# Antibody mutants against copper-exporting P-type ATPase A

The target is copper-exporting P-type ATPase A from Enterobacteriaceae, possibly a single domain of it.

Target sequence: MKIITLIACLLLPLWTQAANQKVVLDIQNMTCSLCVISVNQALRETDGVIKAKSSLKTRQAEAIVPEGFSTDTLLNAVAKTGYTATLNRIEPQ

Starting Fv, with heavy chain (HC) and light chain (LC) each numbered sequentially: VH: EVQLVESGGGVVQPGGSLRLSCAASGFTFSSYAMSWIRQAPGKGLEWVSGIHYINNPTYYRDSVKGRFTISRDNSRKTLYLQMNSLRAEDTAVYYCARAEFSSSSTGPFDYWGQGTTVTVSS VL: DIVMTQTPLSLPVTPGEPASISCRSNQDLLLPDIGPLLEWYLQKPGQSPRLLIYKVSNRFSGVPDRFSGSGAGTDFTLRISRVEAEDVGVYYCMQSTQFPFTFGQGTKVDIK

Predicted complex (target, then binder):
Amino acid sequence: MKIITLIACLLLPLWTQAANQKVVLDIQNMTCSLCVISVNQALRETDGVIKAKSSLKTRQAEAIVPEGFSTDTLLNAVAKTGYTATLNRIEPQ
Amino acid sequence: EVQLVESGGGVVQPGGSLRLSCAASGFTFSSYAMSWIRQAPGKGLEWVSGIHYINNPTYYRDSVKGRFTISRDNSRKTLYLQMNSLRAEDTAVYYCARAEFSSSSTGPFDYWGQGTTVTVSS
Amino acid sequence: DIVMTQTPLSLPVTPGEPASISCRSNQDLLLPDIGPLLEWYLQKPGQSPRLLIYKVSNRFSGVPDRFSGSGAGTDFTLRISRVEAEDVGVYYCMQSTQFPFTFGQGTKVDIK
């Protein structure tokens, strides 16, 4: 009885589950509800952004994006609203 | 006294253009976001477009995006809506409204103008 | 887009009696640290709309205290504790939590 190790099972296509990350931005002078709405809209309109949420209390915006997504793309999106964003941190999801 | 007065409405054929104006007085115009809201005959209210006072970003409902352009001139205290490629469904009374979005004050559309009528028909 | 659904669409009223209008959204209107941005407007016959209630429950300046708003999540209510003849018109709810801002279909309030 020959036992052939079927290494061919390791040649099956690997499906990679897209990993997400949370990008946290500090937003200068986000002090009003329209400010929050405008920042959220700018992030949500950006291709590849899955979810966006902003907080007046922390003056931060959070975007859920695929791993490796360009943070400069997010900074530029917020800059179009007239607010200055800086990268605070990136967290795995 | 806060006042908003719209003008520039009229009758136009499909594919035509109109420019609406809204003259503002009684408040610091440059410190408020502004919007256009419309109401088709016998129908409800529909938000059309808005402009923020910081860096003047603009927002549109999808059905008018690319055809309508909102703008403002703070020195003249005037809001504008340039409407191009007009369609029959754009027929409505167009209201200018002042928006305040503060964590501690009034809601978005605290003062409205009287409206100006736009009719798009062949 | 957030869809706002008002009920009823027509509300015959008797002066002196209470009335209620419901507004439901198809998604939560909550903004962190701000709360729901839900407004009520009244358009009296032949007039422009007027703000009644902002941020769910705050009366705008000059609005009589017989008007009150309540609600949370996706369900909101405007209540008139004692209807007066001057309250006739069309009532609209609106969400202002994200663009595009969207109105309910309107509730026409008339005297019976």

Every structure and binding outcome here is a prediction, and nothing was measured.

## CDR-L1 and the heavy-chain loops

Problem 1. With the starting design as parent, what does LC Asp33Tyr do in CDR-L1?

Solution. The mutation is predicted to be strongly deleterious. Asp33 hydrogen-bonds to the target's Ser55 and the backbone of Leu56 and Lys57. A small carboxylate suits that loop, and a bulky ring probably cannot replace it. The mutant has no reliable pose.

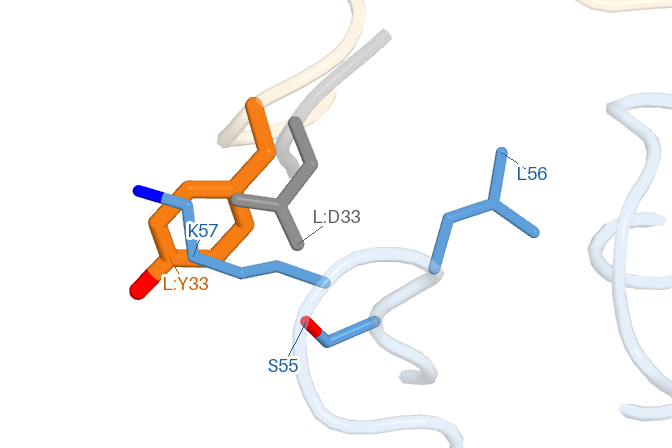
LC Asp33Tyr near target Ser55, Leu56 and Lys57, overlaid on the parent's pose, with the old side chain gray, the new one orange and target residues blue. Throughout, dashed lines are the polar contacts of just the one model drawn; a bond that most other predictions lack is treated as absent in the text.

Problem 2. How does HC Ile54Thr/Pro57Ala with LC Leu31Pro/Asp33Tyr fare?

Solution. It is predicted to bind worse. In the parent, Ile54, Pro57 and Leu31 rest against the target's Tyr83, Thr81 and Ile37, respectively. The mutant's placement is uncertain, and Asp33Tyr alone could account for the loss.

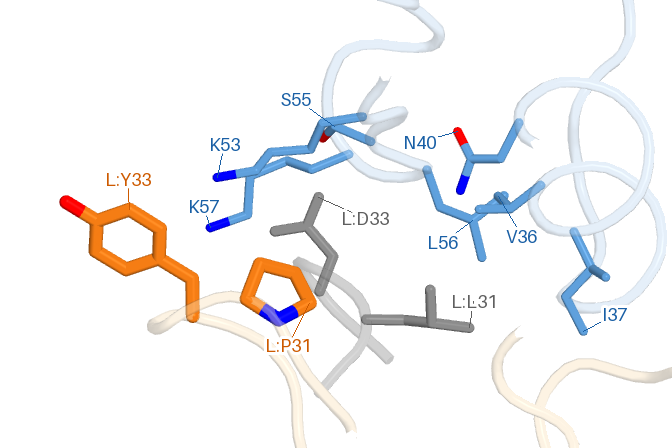
LC Leu31Pro/Asp33Tyr overlaid on the parent's pose, near target Ile37, Ser55 and Lys57.

Problem 3. What about HC Phe101Met with LC Asp33Phe/Ile34Met/Leu37Tyr?

Solution. The predicted effect is strongly negative. HC Phe101 and LC Ile34 normally cover the target helix from Ser33 to Ile37, which LC Leu37 grazes. No dependable pose emerges, though losing the Asp33 carboxylate is again a plausible cause.

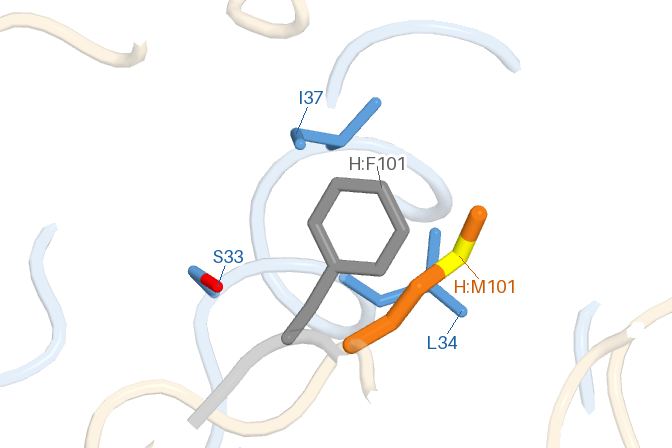
HC Phe101Met overlaid on the parent's pose, beside target Ser33, Leu34 and Ile37.

Problem 4. How does LC Pro32Gly, also in CDR-L1, compare?

Solution. It is predicted to be beneficial and becomes the parent. Neither residue does more than brush the target, but the neighbours shift: LC Leu31 gains packing on target Ser33 and Val36, and LC Asp33 on Ser55, while LC Ile34 leaves Val36. Glycine's flexibility may let the loop settle more closely.

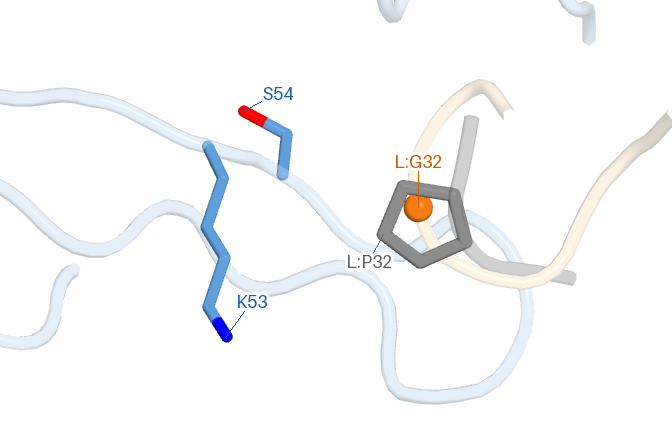
LC Pro32Gly near target Lys53 and Ser54.

Problem 5. Does LC Leu30Asp change anything?

Solution. It is predicted to be neutral and is not kept. Neither side chain contacts the target consistently, which probably explains why a charge is tolerated.

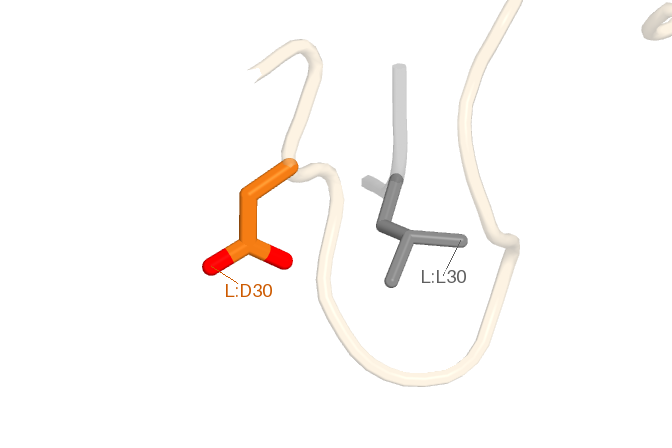
LC Leu30Asp, with no target residue close enough to show.

## CDR-L3, CDR-H3 and their neighbours

Problem 6. What follows from LC Thr97Ser in CDR-L3?

Solution. The mutant is predicted to bind worse. Both residues only graze target Ile37, so the contacts do not explain the loss.

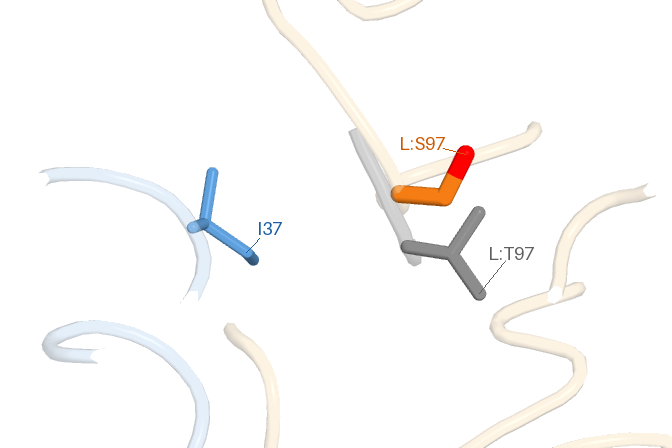
LC Thr97Ser near target Ile37.

Problem 7. How does HC Tyr59Lys with LC Gln98Glu/Phe99Trp perform?

Solution. This combination is predicted to be strongly deleterious. In the parent, Tyr59 hydrogen-bonds to target Ser38 and lies against Gln41, Phe99 covers Leu34, Ile37 and Gln41, and Gln98 is peripheral. New charges and a larger ring may disturb this helix face, but the pose is too uncertain to tell.

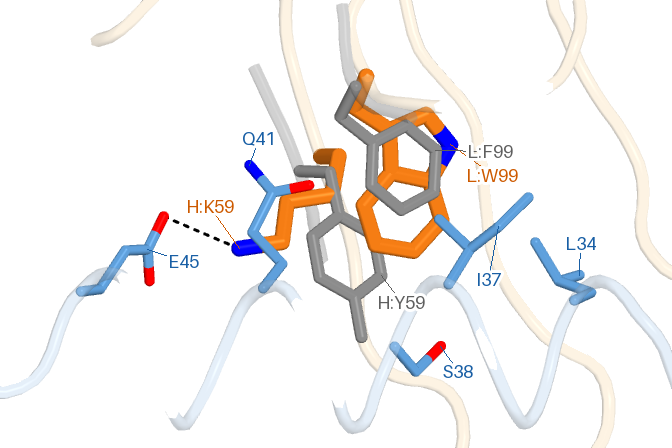
LC Phe99Trp and HC Tyr59Lys near target Ile37, Ser38 and Gln41.

Problem 8. What does HC Phe101Trp do in CDR-H3?

Solution. Its predicted effect is negative. Tryptophan keeps the main-chain pairing with target Ser33 and the packing on Ser33 and Leu34, but loses Cys32 and another hydrogen bond to Ser33. The larger ring seems to fit the helix end less well.

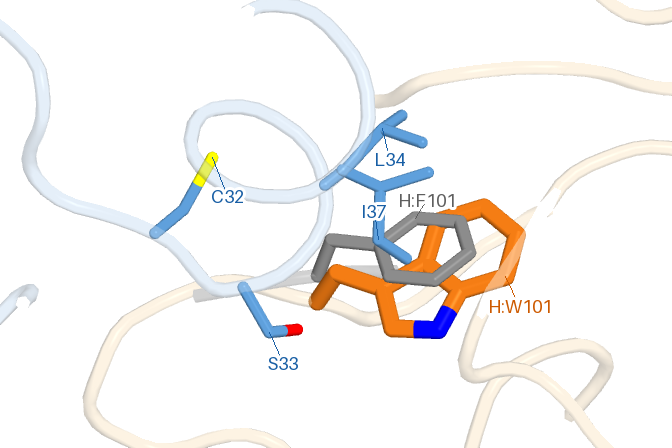
HC Phe101Trp beside target Cys32, Ser33, Leu34 and Ile37.

Problem 9. How does LC Leu31Ser/Gly32Asn/Thr97Ile compare?

Solution. It is predicted to be deleterious. Leu31 packs against target Ser33, Val36 and Ile37, whereas serine makes no lasting contact, and Asn32 and Ile97 only skim the surface. Lost hydrophobic cover is a likely contributor, although no mutation is isolated.

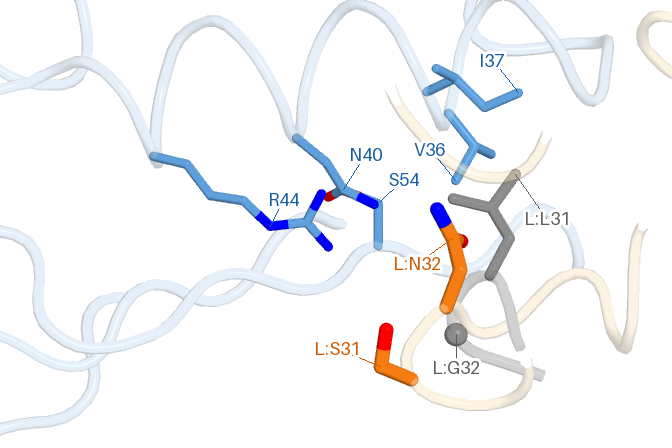
LC Leu31Ser/Gly32Asn near target Val36, Ile37, Asn40 and Ser54, with the parent overlaid on the new pose.

Problem 10. What is the effect of LC Ser96Ala in CDR-L3?

Solution. Binding is predicted to be worse. Both residues sit at the fringe of target Ile37, and contacts elsewhere are both gained and lost, leaving no clear explanation.

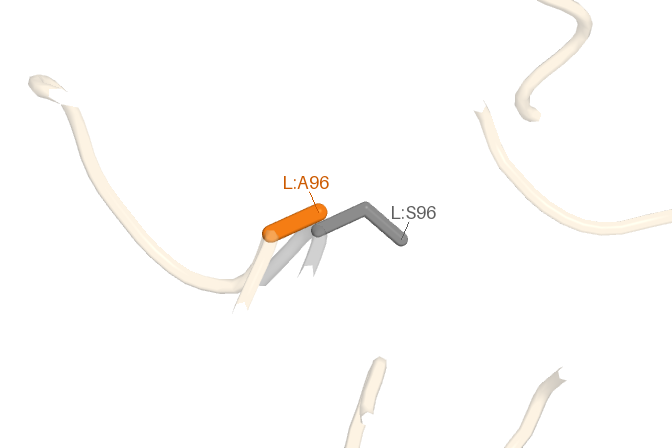
LC Ser96Ala, with no target residue near enough to draw.

## The loops around the target helix

Problem 11. What happens when HC Ala33Phe, in CDR-H1, accompanies LC Leu30Asp/Thr97Ser?

Solution. The mutant is predicted to bind better and becomes the parent. Phe33 packs against target Leu34, which alanine hardly reaches, and HC Tyr53 joins it. HC Tyr59 loses its bond to target Ser38, and HC Phe101 loosens on Ser33. Neither LC mutation helps alone, which points toward the added hydrophobic cover, but Phe33 is never tested separately.

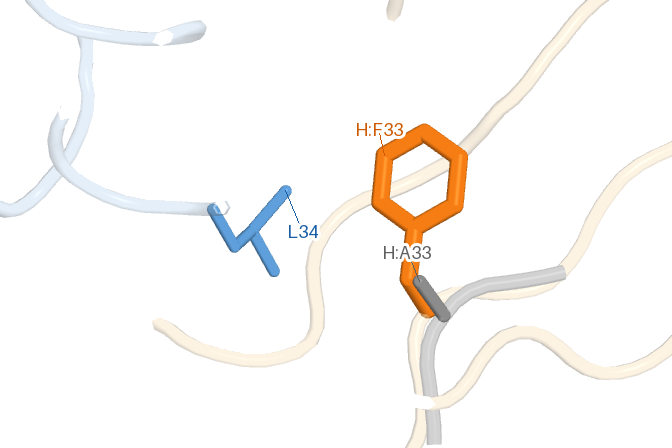
HC Ala33Phe beside target Leu34.

Problem 12. How does HC Pro57Met/Phe101Arg with LC Phe99Leu fare?

Solution. The predicted effect is negative. Met57 and Leu99 preserve their predecessors' contacts, but Arg101 gives up target Ser33, Leu34 and Ile37, and HC His52 loses Leu34 and Tyr83. A charged side chain probably suits this hydrophobic patch poorly.

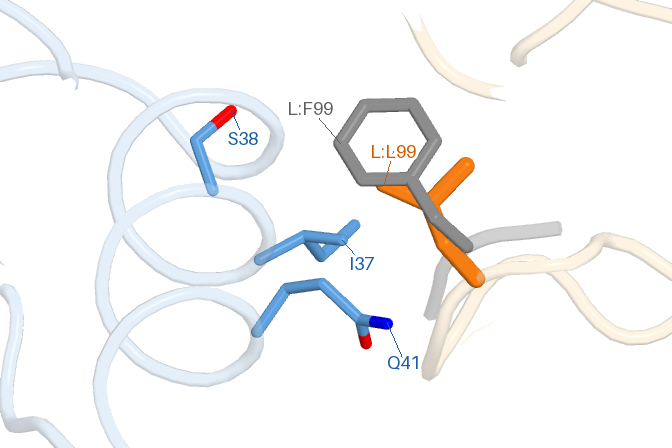
LC Phe99Leu near target Ile37, Ser38 and Gln41.

Problem 13. What about HC His52Ala/Ser102Thr/Thr106Val with LC Phe99Tyr?

Solution. The set is predicted to be beneficial and is carried forward. In CDR-H3, Thr102 and Ser105 now hydrogen-bond through their backbones to target Ser33, and Val106 packs against it. Tyr99 adds a backbone bond to target Gln41, as LC Asp28 and Asp30 do to Arg44. CDR-H2 releases target Thr81, Gly82 and Tyr83. A closer hold on the helix apparently outweighs that loss, though no single mutation can be credited.

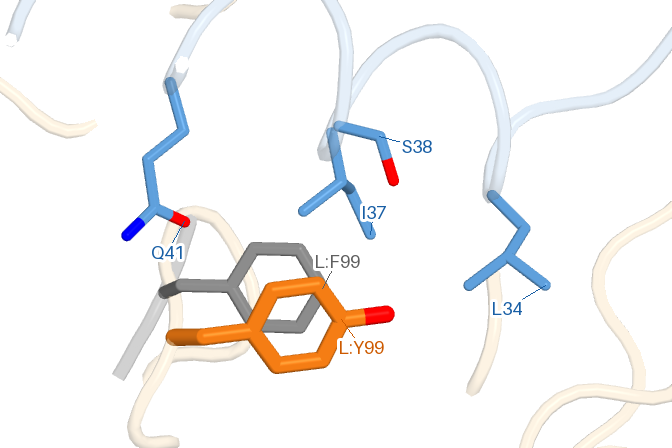
LC Phe99Tyr near target Leu34, Ile37, Ser38 and Gln41.

## CDR-L1 and the adjoining loops

Problem 14. Does LC Pro36Ser matter?

Solution. The mutation is predicted to be neutral, and the parent stays. Neither residue has a stable contact with the target.

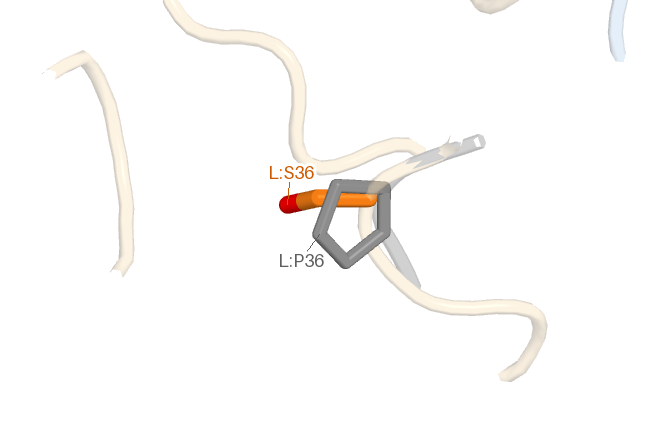
LC Pro36Ser, with no target residue within drawing range.

Problem 15. What does LC Asp28Gly/Leu31Val/Asp33Phe/Tyr99Phe do?

Solution. It is predicted to bind far worse. In the parent, Leu31 and Asp33 pair with the backbone of target Ser54, Asp33 also holds Ser55 through Lys57, and Asp28 and Tyr99 bond to Arg44 and Gln41. As with every aromatic replacement of Asp33, no trustworthy pose remains, though the other mutations may contribute.

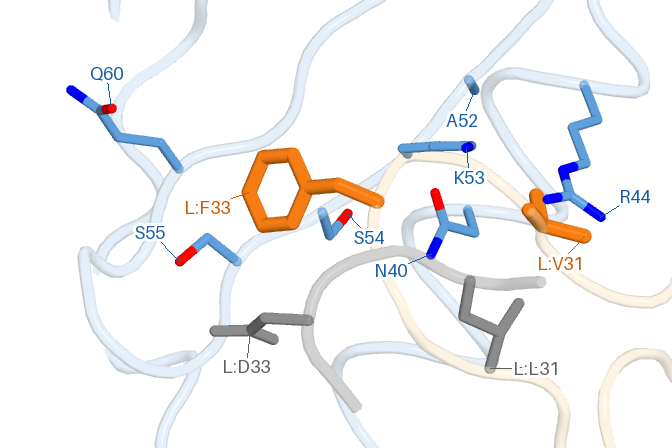
LC Leu31Val/Asp33Phe overlaid on the parent's pose, near target Asn40, Ser54 and Ser55.

Problem 16. How does LC Leu31Ala compare?

Solution. It is predicted to be strongly deleterious. Alanine retains the backbone bond to target Asn40, but loses the packing on Val36 and Asn40 and the pairing with Ser54. LC Asp28 also releases target Arg44. Leucine's bulk probably seats the loop between helix and strand.

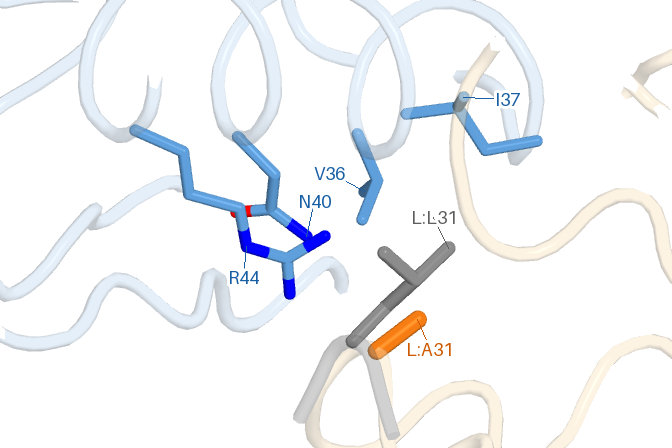
LC Leu31Ala near target Val36, Ile37, Asn40 and Arg44.

Problem 17. What results from HC Ala52Phe with LC Gly32Pro/Tyr99Leu?

Solution. The predicted effect is strongly negative. Phe52 gains packing on target Leu34 and Pro32 on Ser55, but Leu99 lacks the bond to Gln41. HC Tyr53, Phe101 and Ser105 lose contacts with target Leu34, Ile37 and Ser33, respectively. Crowding or a stiffer CDR-L1 could be responsible, and the latter would agree with Problem 4.

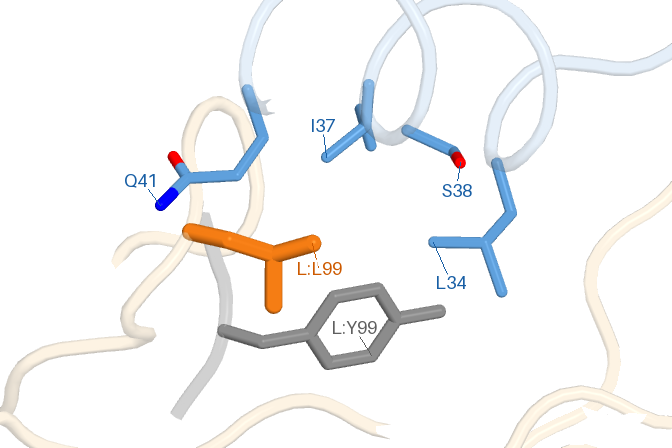
LC Tyr99Leu near target Leu34, Ile37, Ser38 and Gln41.

## What the target wants

The best design is the mutant from Problem 13, predicted to bind far better than the start, with a confidently modelled interface. It carries HC Ala33Phe/His52Ala/Ser102Thr/Thr106Val and LC Leu30Asp/Pro32Gly/Thr97Ser/Phe99Tyr.

Final sequence: VH: EVQLVESGGGVVQPGGSLRLSCAASGFTFSSYFMSWIRQAPGKGLEWVSGIAYINNPTYYRDSVKGRFTISRDNSRKTLYLQMNSLRAEDTAVYYCARAEFTSSSVGPFDYWGQGTTVTVSS VL: DIVMTQTPLSLPVTPGEPASISCRSNQDLDLGDIGPLLEWYLQKPGQSPRLLIYKVSNRFSGVPDRFSGSGAGTDFTLRISRVEAEDVGVYYCMQSSQYPFTFGQGTKVDIK

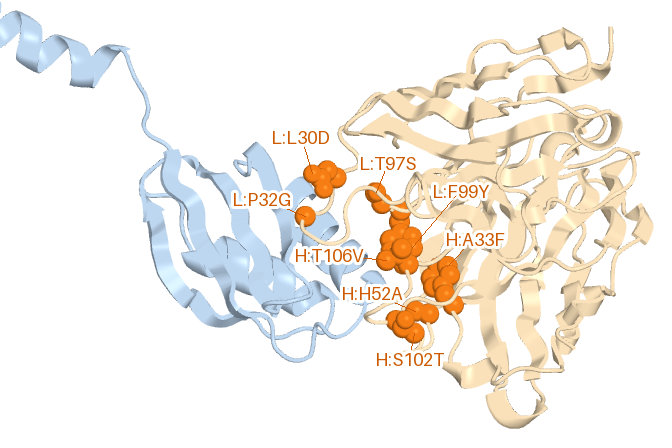
The final complex, with the target pale blue, the binder pale orange and side chains that differ from the start as orange spheres.

The predictions favor hydrophobic cover on the target helix. HC Phe33, Tyr53 and Phe101 surround target Leu34, while HC Phe101 and LC Leu37 and Tyr99 cover Ile37. The CDR-H3 backbone hydrogen-bonds to target Ser33.

Along the neighbouring strand and loop, they favor leucine at LC 31, flexible glycine at LC 32 and aspartate at LC 33 to bond with target Ser55 through Lys57. LC Asp30 ends up in a salt bridge with target Lys53, although its mutation is neutral when tested alone.

They disfavor aromatics at LC 33, small residues at LC 31, and tryptophan or probably arginine at HC 101. Trimming LC Ser96 or Thr97 alone is also predicted to weaken binding, whereas LC 36 tolerates serine and the contacts with target Thr81 through Tyr83 appear dispensable.